# Substitutions in a nanobody directed at a Sphingobacteriaceae helix-turn-helix protein

The starting design is a 120-residue nanobody (VHH) that cannot be placed with confidence on its target, a DNA-binding helix-turn-helix protein from Sphingobacteriaceae. All structures, and all judgements of whether a change helps or harms binding, are computed rather than measured.

The target sequence, possibly a single domain of the protein, is: MSSVDLNYKVKINHKYSYPHKFNIPNLKYEIYFITWQVIMSQFRYVKHIRNDDIIKALGQRVRDLRSERKLTMEKLAELSGIDYRQLSYIELGQTDPGLSTLHAIAKGLDITLSFLMDSESLR

The starting nanobody is: QVKLQQSGGGLVQPGGSLRLSCAASESISSNNYLGWYRQAPGNQRELVATITSSGRTDYADSVKGRFTISRDNAKNTVYLQMNNLEPGDTAVYYCNLLYDDGTDPLKEYWGQGTQVTVSS

In silico complex, binder last:
């Protein structure tokens, strides 16, 4: 239910091209339909930038650092003050974590955020 | 490769109960995390319940007090006891395993799905 569906709506061009063979019987309904089109096009301009390659690289970086420290996901999540499901989504490359979440994970790993991001695959 | 075999489910009247089971084809260690998700037609898959390797459980607000997740490590099986079922619980239910064996990548497995239909 999350993610790009509301803050982003620039996914599928034909998502805005409904099968618009409406017969709009009079002018006020046509104006109402046009205003809905304008409203929906405004949502198309709310763009959510997502790069799956860097998301996966970040997830792998977190997993590598956690494995080096012999921490379970549950333990790192506890140390970071986040939910372990959220951590699992990050490690699997399924979610794009916010800056505050990354900082919390870095604290849980007992490293700086700068060190967390310092990986060849994240450049 | 772990396989997750689901069983249980079916048609039940509102107020009824069902128990879903999900058995792993291999022994699952203490480094695993099990959960149940569900997906109704036209909706995104949503988390229902999880249980950690230490036994900590968590539930979606919509099912708290009605559903109980449990696991039997000797049988490599996770269960979802669903009580006081409502029509809104109608969905395909999927079990999920996150298996952290210390190797890359982190392993995730899904069961085949089990239909639950709550209807008078």
């Amino acid at each position: 239910m999350s993610s790009v569906d509301l803050n982003y709506k620039v996914k599928i061009n034909h998502k805005y091209s409904y099968p618009h063979k409406f017969n709009i019987p009079n002018l006020k309904y046509e104006i109402y339909f046009i205003t809905w089109q304008v409203i929906m096009s405004q949502f198309r301009y709310v763009k959510h930038i997502r790069n799956d390659d860097i998301i996966k690289a970040l997830g792998q970086r977190v997993r590598d650092l956690r494995s080096e420290r012999k921490l379970t996901m549950e333990k790192l999540a506890e140390l970071s003050g986040i939910d372990y499901r959220q951590l699992s989504y990050i490690e699997l490359g399924q979610t794009d974590p916010g800056l505050s979440t990354l900082h919390a994970i870095a604290k849980g790993l007992d490293i700086t955020l700068s060190f967390l991001m310092d990986s060849e695959s994240l450049r | 490769q772990v396989k997750l075999q689901q069983s249980g489910g079916g048609l039940v009247q509102p107020g009824g109960s069902l128990r879903l089971s999900c058995a792993a084809s291999e022994s699952i260690s203490s480094n695993n995390y099990l959960g149940w998700y569900r997906q109704a037609p036209g909706n995104q898959r949503e988390l229902v319940a999880t249980i950690t390797s230490s036994g900590r459980t968590d539930y979606a607000d919509s099912v708290k007090g009605r559903f109980t997740i449990s696991r039997d490590n000797a049988k490599n099986t996770v269960y979802l006891q669903m009580n006081n079922l409502e029509p809104g619980d109608t969905a395909v239910y999927y079990c999920n395993l996150l298996y952290d064996d210390g190797t890359d990548p982190l392993k995730e497995y899904w069961g085949q799905g089990t239909q639950v239909t709550v209807s008078s």

Numbering runs sequentially along each chain and follows no antibody scheme. All substitutions are in the binder, and target residues are identified as such. Each design is made from, and compared with, the best so far, called the parent sequence.

1. Per the model, T103L in CDR3 probably enhances recognition of the target. The binder now takes a defined position, with L103 grazing target R63. Leucine is larger and less polar than threonine, but so marginal a contact does not explain the gain. T103L is carried forward.

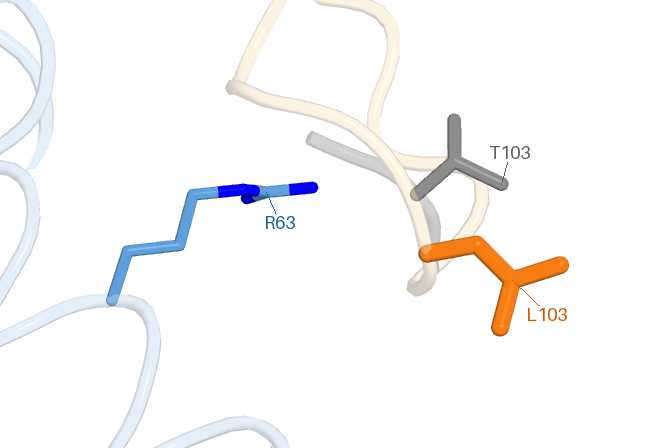
T103L is shown beside target R63, with the old side chain gray, the new one orange and the target residue blue. The close-ups each come from a single predicted structure, whose polar contacts are dashed; the text counts only contacts that most of the models share.

2. Y33P+L34G, in CDR1, pushes predicted binding sharply downward. In the parent sequence, Y33 rests against target M73, E74 and Y84 and hydrogen-bonds to the backbone of that glutamate, while L34 just reaches target R85. The variant cannot be placed reliably. Losing the aromatic ring may be responsible, although proline and glycine could also distort the backbone.

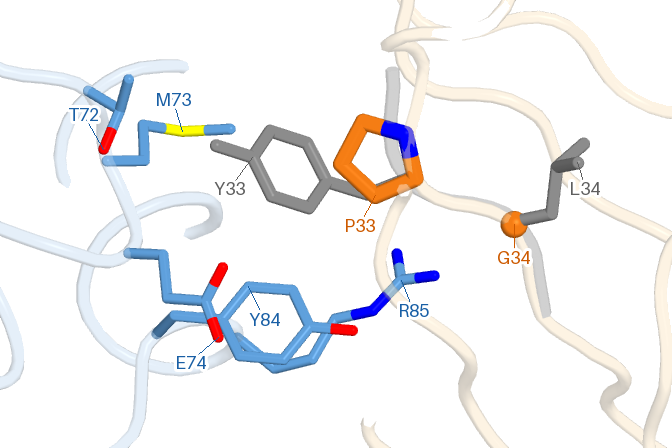
Y33P+L34G is overlaid on the parent pose, near target M73, E74, Y84 and R85.

3. According to the structural model, T52S+L98F greatly decreases binding to the target. T52 in CDR2 ordinarily lies against target E74 and Y84, and L98 in CDR3 against target M73, R85 and S88. No dependable complex emerges after the change. Serine removes a methyl group and phenylalanine may crowd a closely fitted site, but their effects cannot be separated.

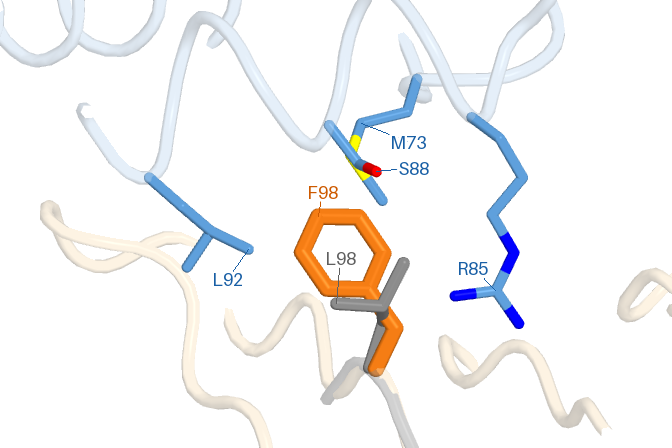
L98F is overlaid on the parent pose, among target M73, R85, S88 and L92.

4. The D100N+L103A+D104E variant shows much reduced predicted binding. In the parent CDR3, D100 forms salt bridges with target R63 and R66, while L103 brushes the first of these arginines and D104 makes a backbone hydrogen bond to it. The variant's position is uncertain. Neutralizing D100 opposite two positive charges is a plausible cause, though the other substitutions may contribute.

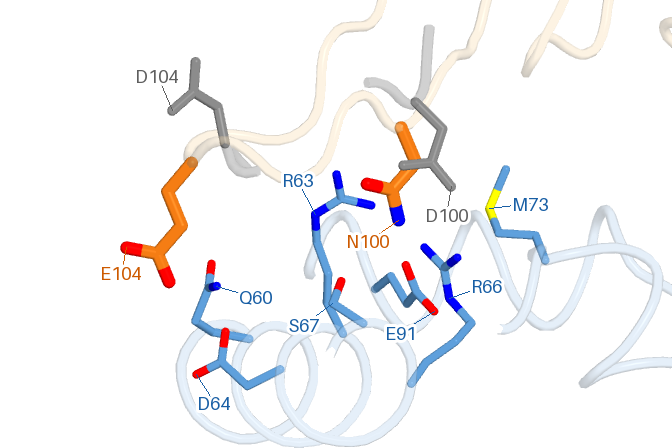
D100N+D104E is superimposed on the parent pose, with target residues including R63 and R66.

5. With E108L in CDR3, the binder is predicted to be looser than the parent sequence. E108 lies against target L92 and hydrogen-bonds to target Q94, whereas the variant has no settled placement. Leucine could supply nonpolar contact but not the side-chain hydrogen bond, which suggests that the polar tip of glutamate matters.

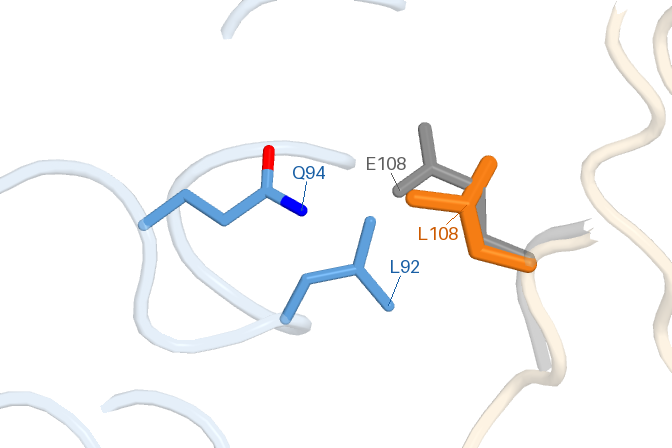
E108L is set on the parent pose beside target L92 and Q94.

6. The Y33F variant is predicted to engage the target far less strongly than the parent sequence. Phenylalanine keeps the CDR1 ring that meets target M73, E74 and Y84, yet no reliable complex results. Only the hydroxyl is removed, so its hydrogen bond to the backbone of target E74 appears to be an important anchor.

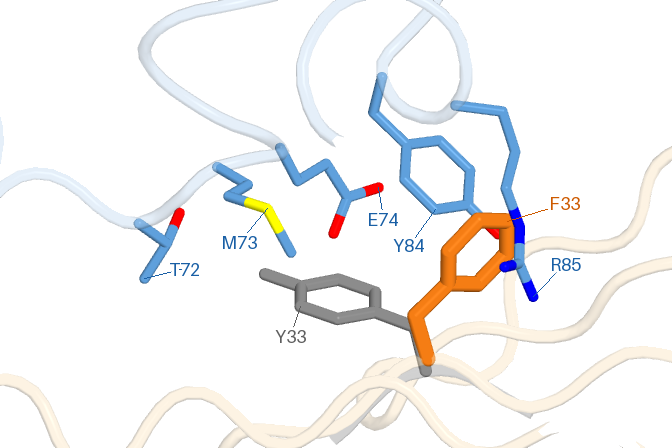
Y33F is overlaid on the parent pose, next to target M73, E74 and Y84.

7. Per the model, P105D in CDR3 probably impairs recognition of the target severely. P105 only skims target Q60 and R63, and the aspartate variant cannot be positioned with confidence. These light contacts do not account for the loss. Proline restricts the backbone and may help shape the loop in this parent sequence.

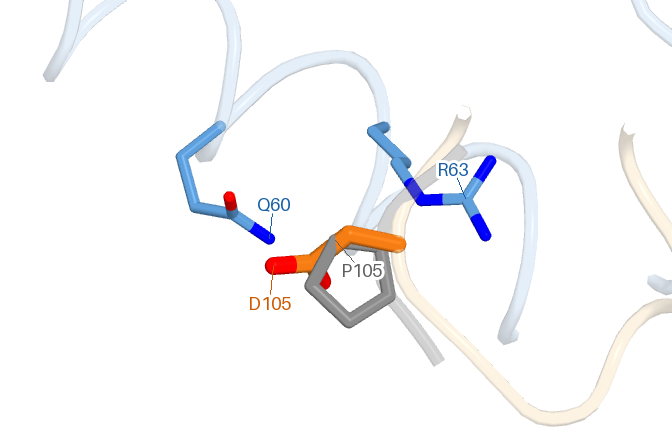
P105D is shown with target Q60 and R63.

8. L98E+L103Y+E108L, all in CDR3, drives modelled binding steeply downward. The changes put a charge where L98 meets target M73, R85 and S88, enlarge the residue beside target R63, and remove the group that bonds to target Q94. No trustworthy placement remains. E108L is already unfavorable alone, and burying a carboxylate at position 98 may add to the cost.

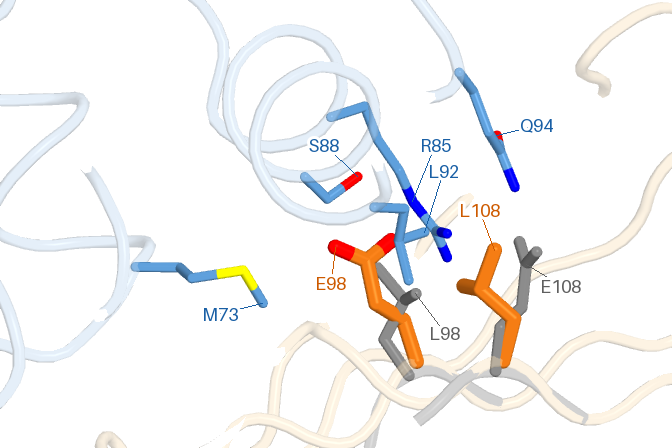
L98E+E108L is laid on the parent pose, with target M73, R85, S88, L92 and Q94.

9. According to the structural model, Y33F+N96T markedly decreases binding. In the parent sequence, Y33 hydrogen-bonds to the backbone of target E74, and N96 in CDR3 to target R85; the variant's contacts are unresolved. Since Y33F alone causes a large predicted loss, little can be concluded about threonine at position 96.

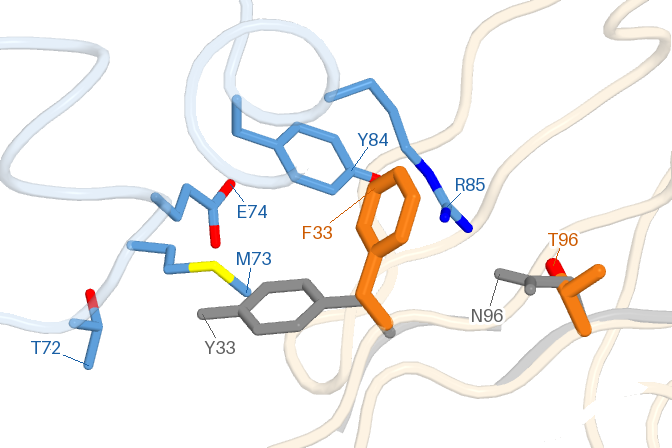
Y33F+N96T is superimposed on the parent pose, near target M73, E74, Y84 and R85.

10. The L34I variant shows reduced binding in the model. L34 in CDR1 makes only glancing contact with target R85, yet with isoleucine the binder loses its defined position. Branching closer to the backbone might disturb local packing or the neighboring Y33, an effect that the target contacts do not reveal.

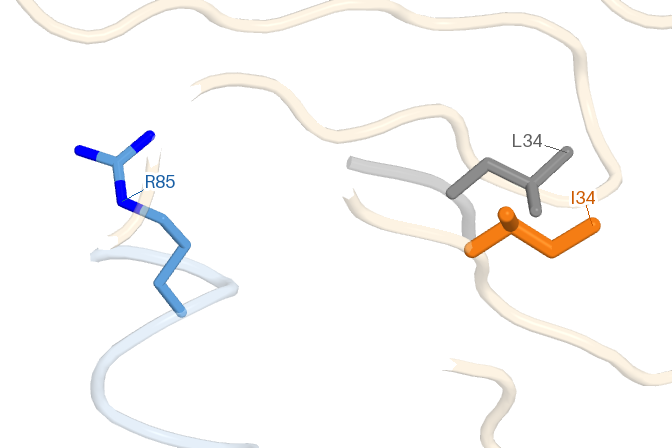
L34I is shown beside target R85.

11. L34E yields a binder expected to be looser than the parent sequence. Although L34 lies at the edge of target R85, placing a negative charge there gives no dependable complex. Taken with the isoleucine result, this suggests that leucine's particular shape counts for more than a possible salt bridge.

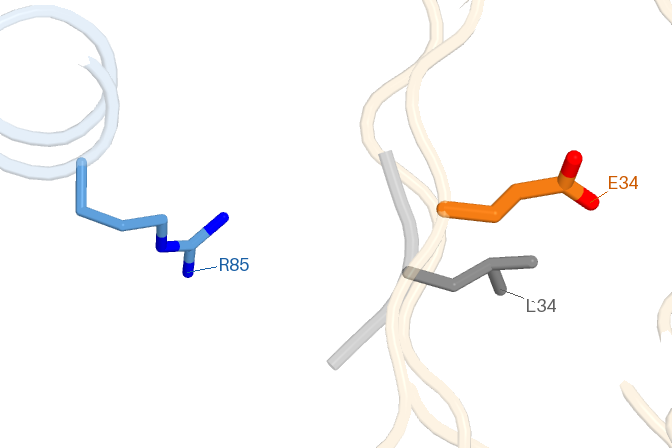
L34E is shown beside target R85.

12. The S54A+G102L+L103R variant is predicted to engage the target far more strongly than the parent sequence. In CDR3, G102 merely brushes target R63 and S67, whereas L102 makes a backbone hydrogen bond to target S67 and leans on target K70. R103, like the leucine before it, only grazes target R63, and A54 in CDR2 gives up serine's faint contact with target E74. Leucine against the aliphatic part of a lysine is a plausible source of the gain, but no design isolates it. All three substitutions are carried forward.

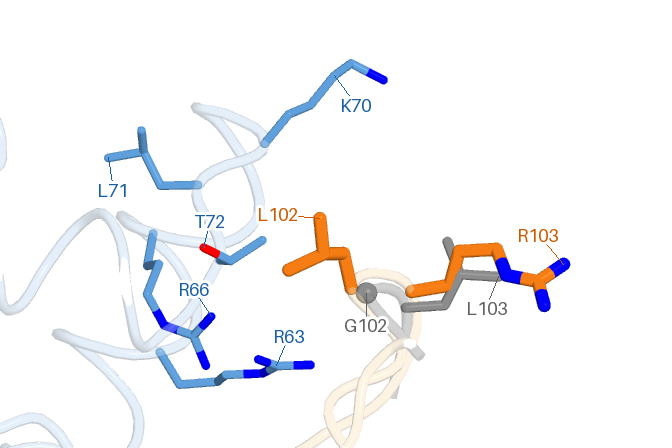
G102L+L103R is shown with the earlier binder laid on the new pose, near target R63, R66 and K70.

13. Per the model, Y33K+I51P probably does severe harm to recognition of the target. Lysine replaces the ring and hydroxyl that Y33 presents to target M73, E74 and Y84, and the binder's placement becomes uncertain. I51 in CDR2 scarcely meets target Y84, so any harm from proline is more likely structural. Either substitution could be responsible.

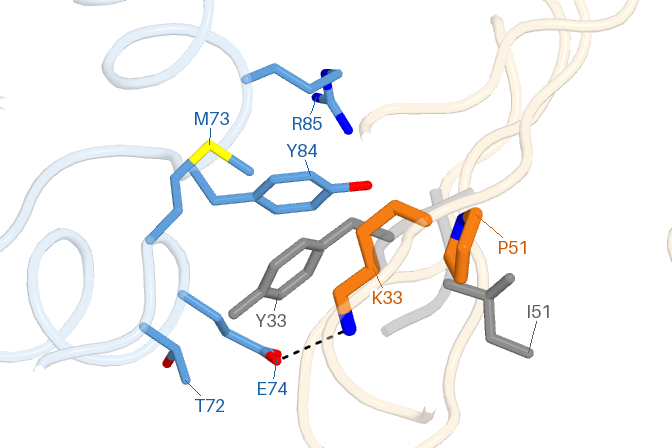
Y33K+I51P is shown with target M73, E74, Y84 and R85.

14. T50S+P105D pushes predicted binding upward. In CDR2, S50 keeps threonine's hydrogen bond to target Y84 but no longer rests against target R85. In CDR3, D105 exchanges proline's light contact with target R63 for a hydrogen bond to target Q60. P105D alone is strongly unfavorable in design 7, so its effect appears to depend on context, perhaps on the altered residues 102 and 103, or on S50. Neither substitution can be credited separately, and both join the parent sequence.

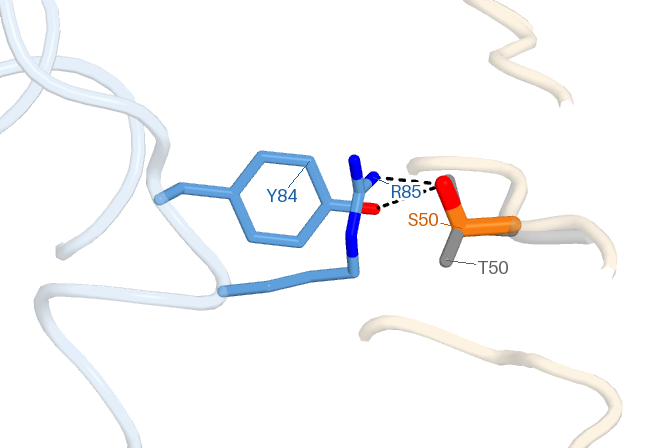
T50S is shown beside target Y84 and R85.

15. According to the structural model, Y33M+D105K greatly decreases binding. Methionine lacks the ring that meets target M73, E74 and Y84, as well as the anchoring hydroxyl. Lysine replaces the aspartate bonded to target Q60 and may be repelled by nearby target R63. With no reliable placement and two simultaneous changes, both explanations remain inferences.

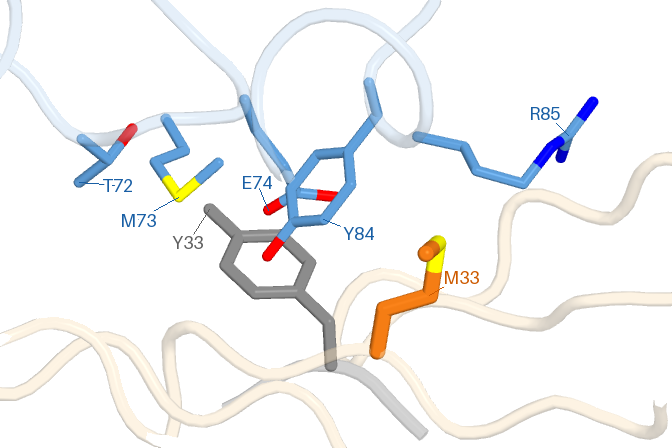
Y33M is shown among target M73, E74 and Y84.

16. The I28L variant shows improved predicted binding. Neither isoleucine nor leucine at this CDR1 position touches the target consistently, so the contacts do not explain the result. An indirect effect on the loop bearing Y33 is possible. The substitution is retained.

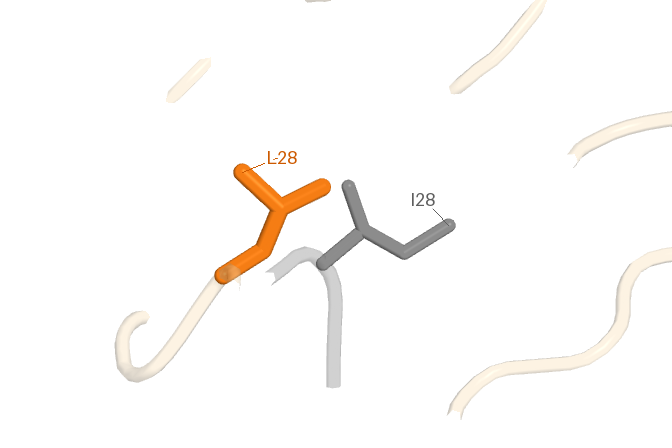
I28L is shown with the earlier binder laid on the new pose and no target residue close enough to draw.

The best sequence overall is design 16, carrying I28L+T50S+S54A+G102L+T103R+P105D relative to the start. It is predicted to bind far better than the starting nanobody, through a confidently modelled interface.

Its sequence is: QVKLQQSGGGLVQPGGSLRLSCAASESLSSNNYLGWYRQAPGNQRELVASITSAGRTDYADSVKGRFTISRDNAKNTVYLQMNNLEPGDTAVYYCNLLYDDLRDDLKEYWGQGTQVTVSS

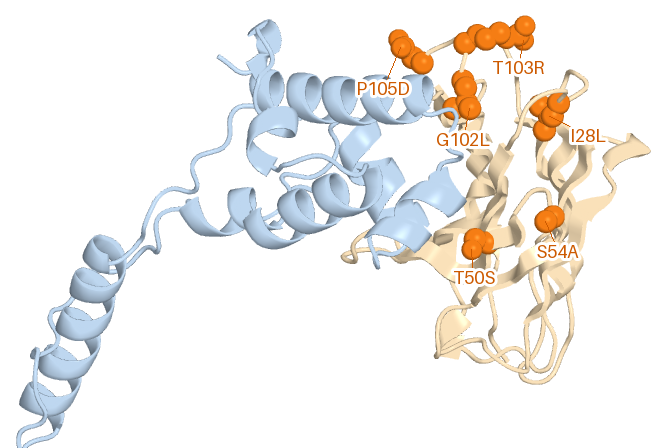
The final complex is shown with the target pale blue, the binder pale orange and side chains that differ from the start as orange spheres.

The predictions favor a binder that covers the patch around target M73 and Y84 with closely fitting side chains and well-placed hydroxyls. Tyrosine at position 33 is the clearest preference, since even phenylalanine fares far worse. L98 and L106 supply aliphatic contact with target M73 and S88, while the small residues S50 and T52 meet target Y84. In the framework, Y37 hydrogen-bonds to target Y89 and L47 lies against target R85, although neither is tested by substitution.

Around this patch, the favored binder offers complementary charges and polar groups. D100 pairs with target R63 and R66, R56 with target E74, and E108 with target Q94, while D101 and D104 add backbone hydrogen bonds to target R63. L102 against target K70 and D105 at target Q60 are supported only in combination with other changes. Leucine is preferred at positions 28 and 34 despite little or no contact. Binder D58 remains near the like charge of target D83, an untested possible liability.

The predictions argue against replacing Y33 or L34, putting leucine at position 108, or assuming that P105D transfers between sequences. Less directly, because the evidence comes from combined substitutions, they disfavor bulk or negative charge at position 98, a neutral residue at 100, lysine at 105 and proline at 51.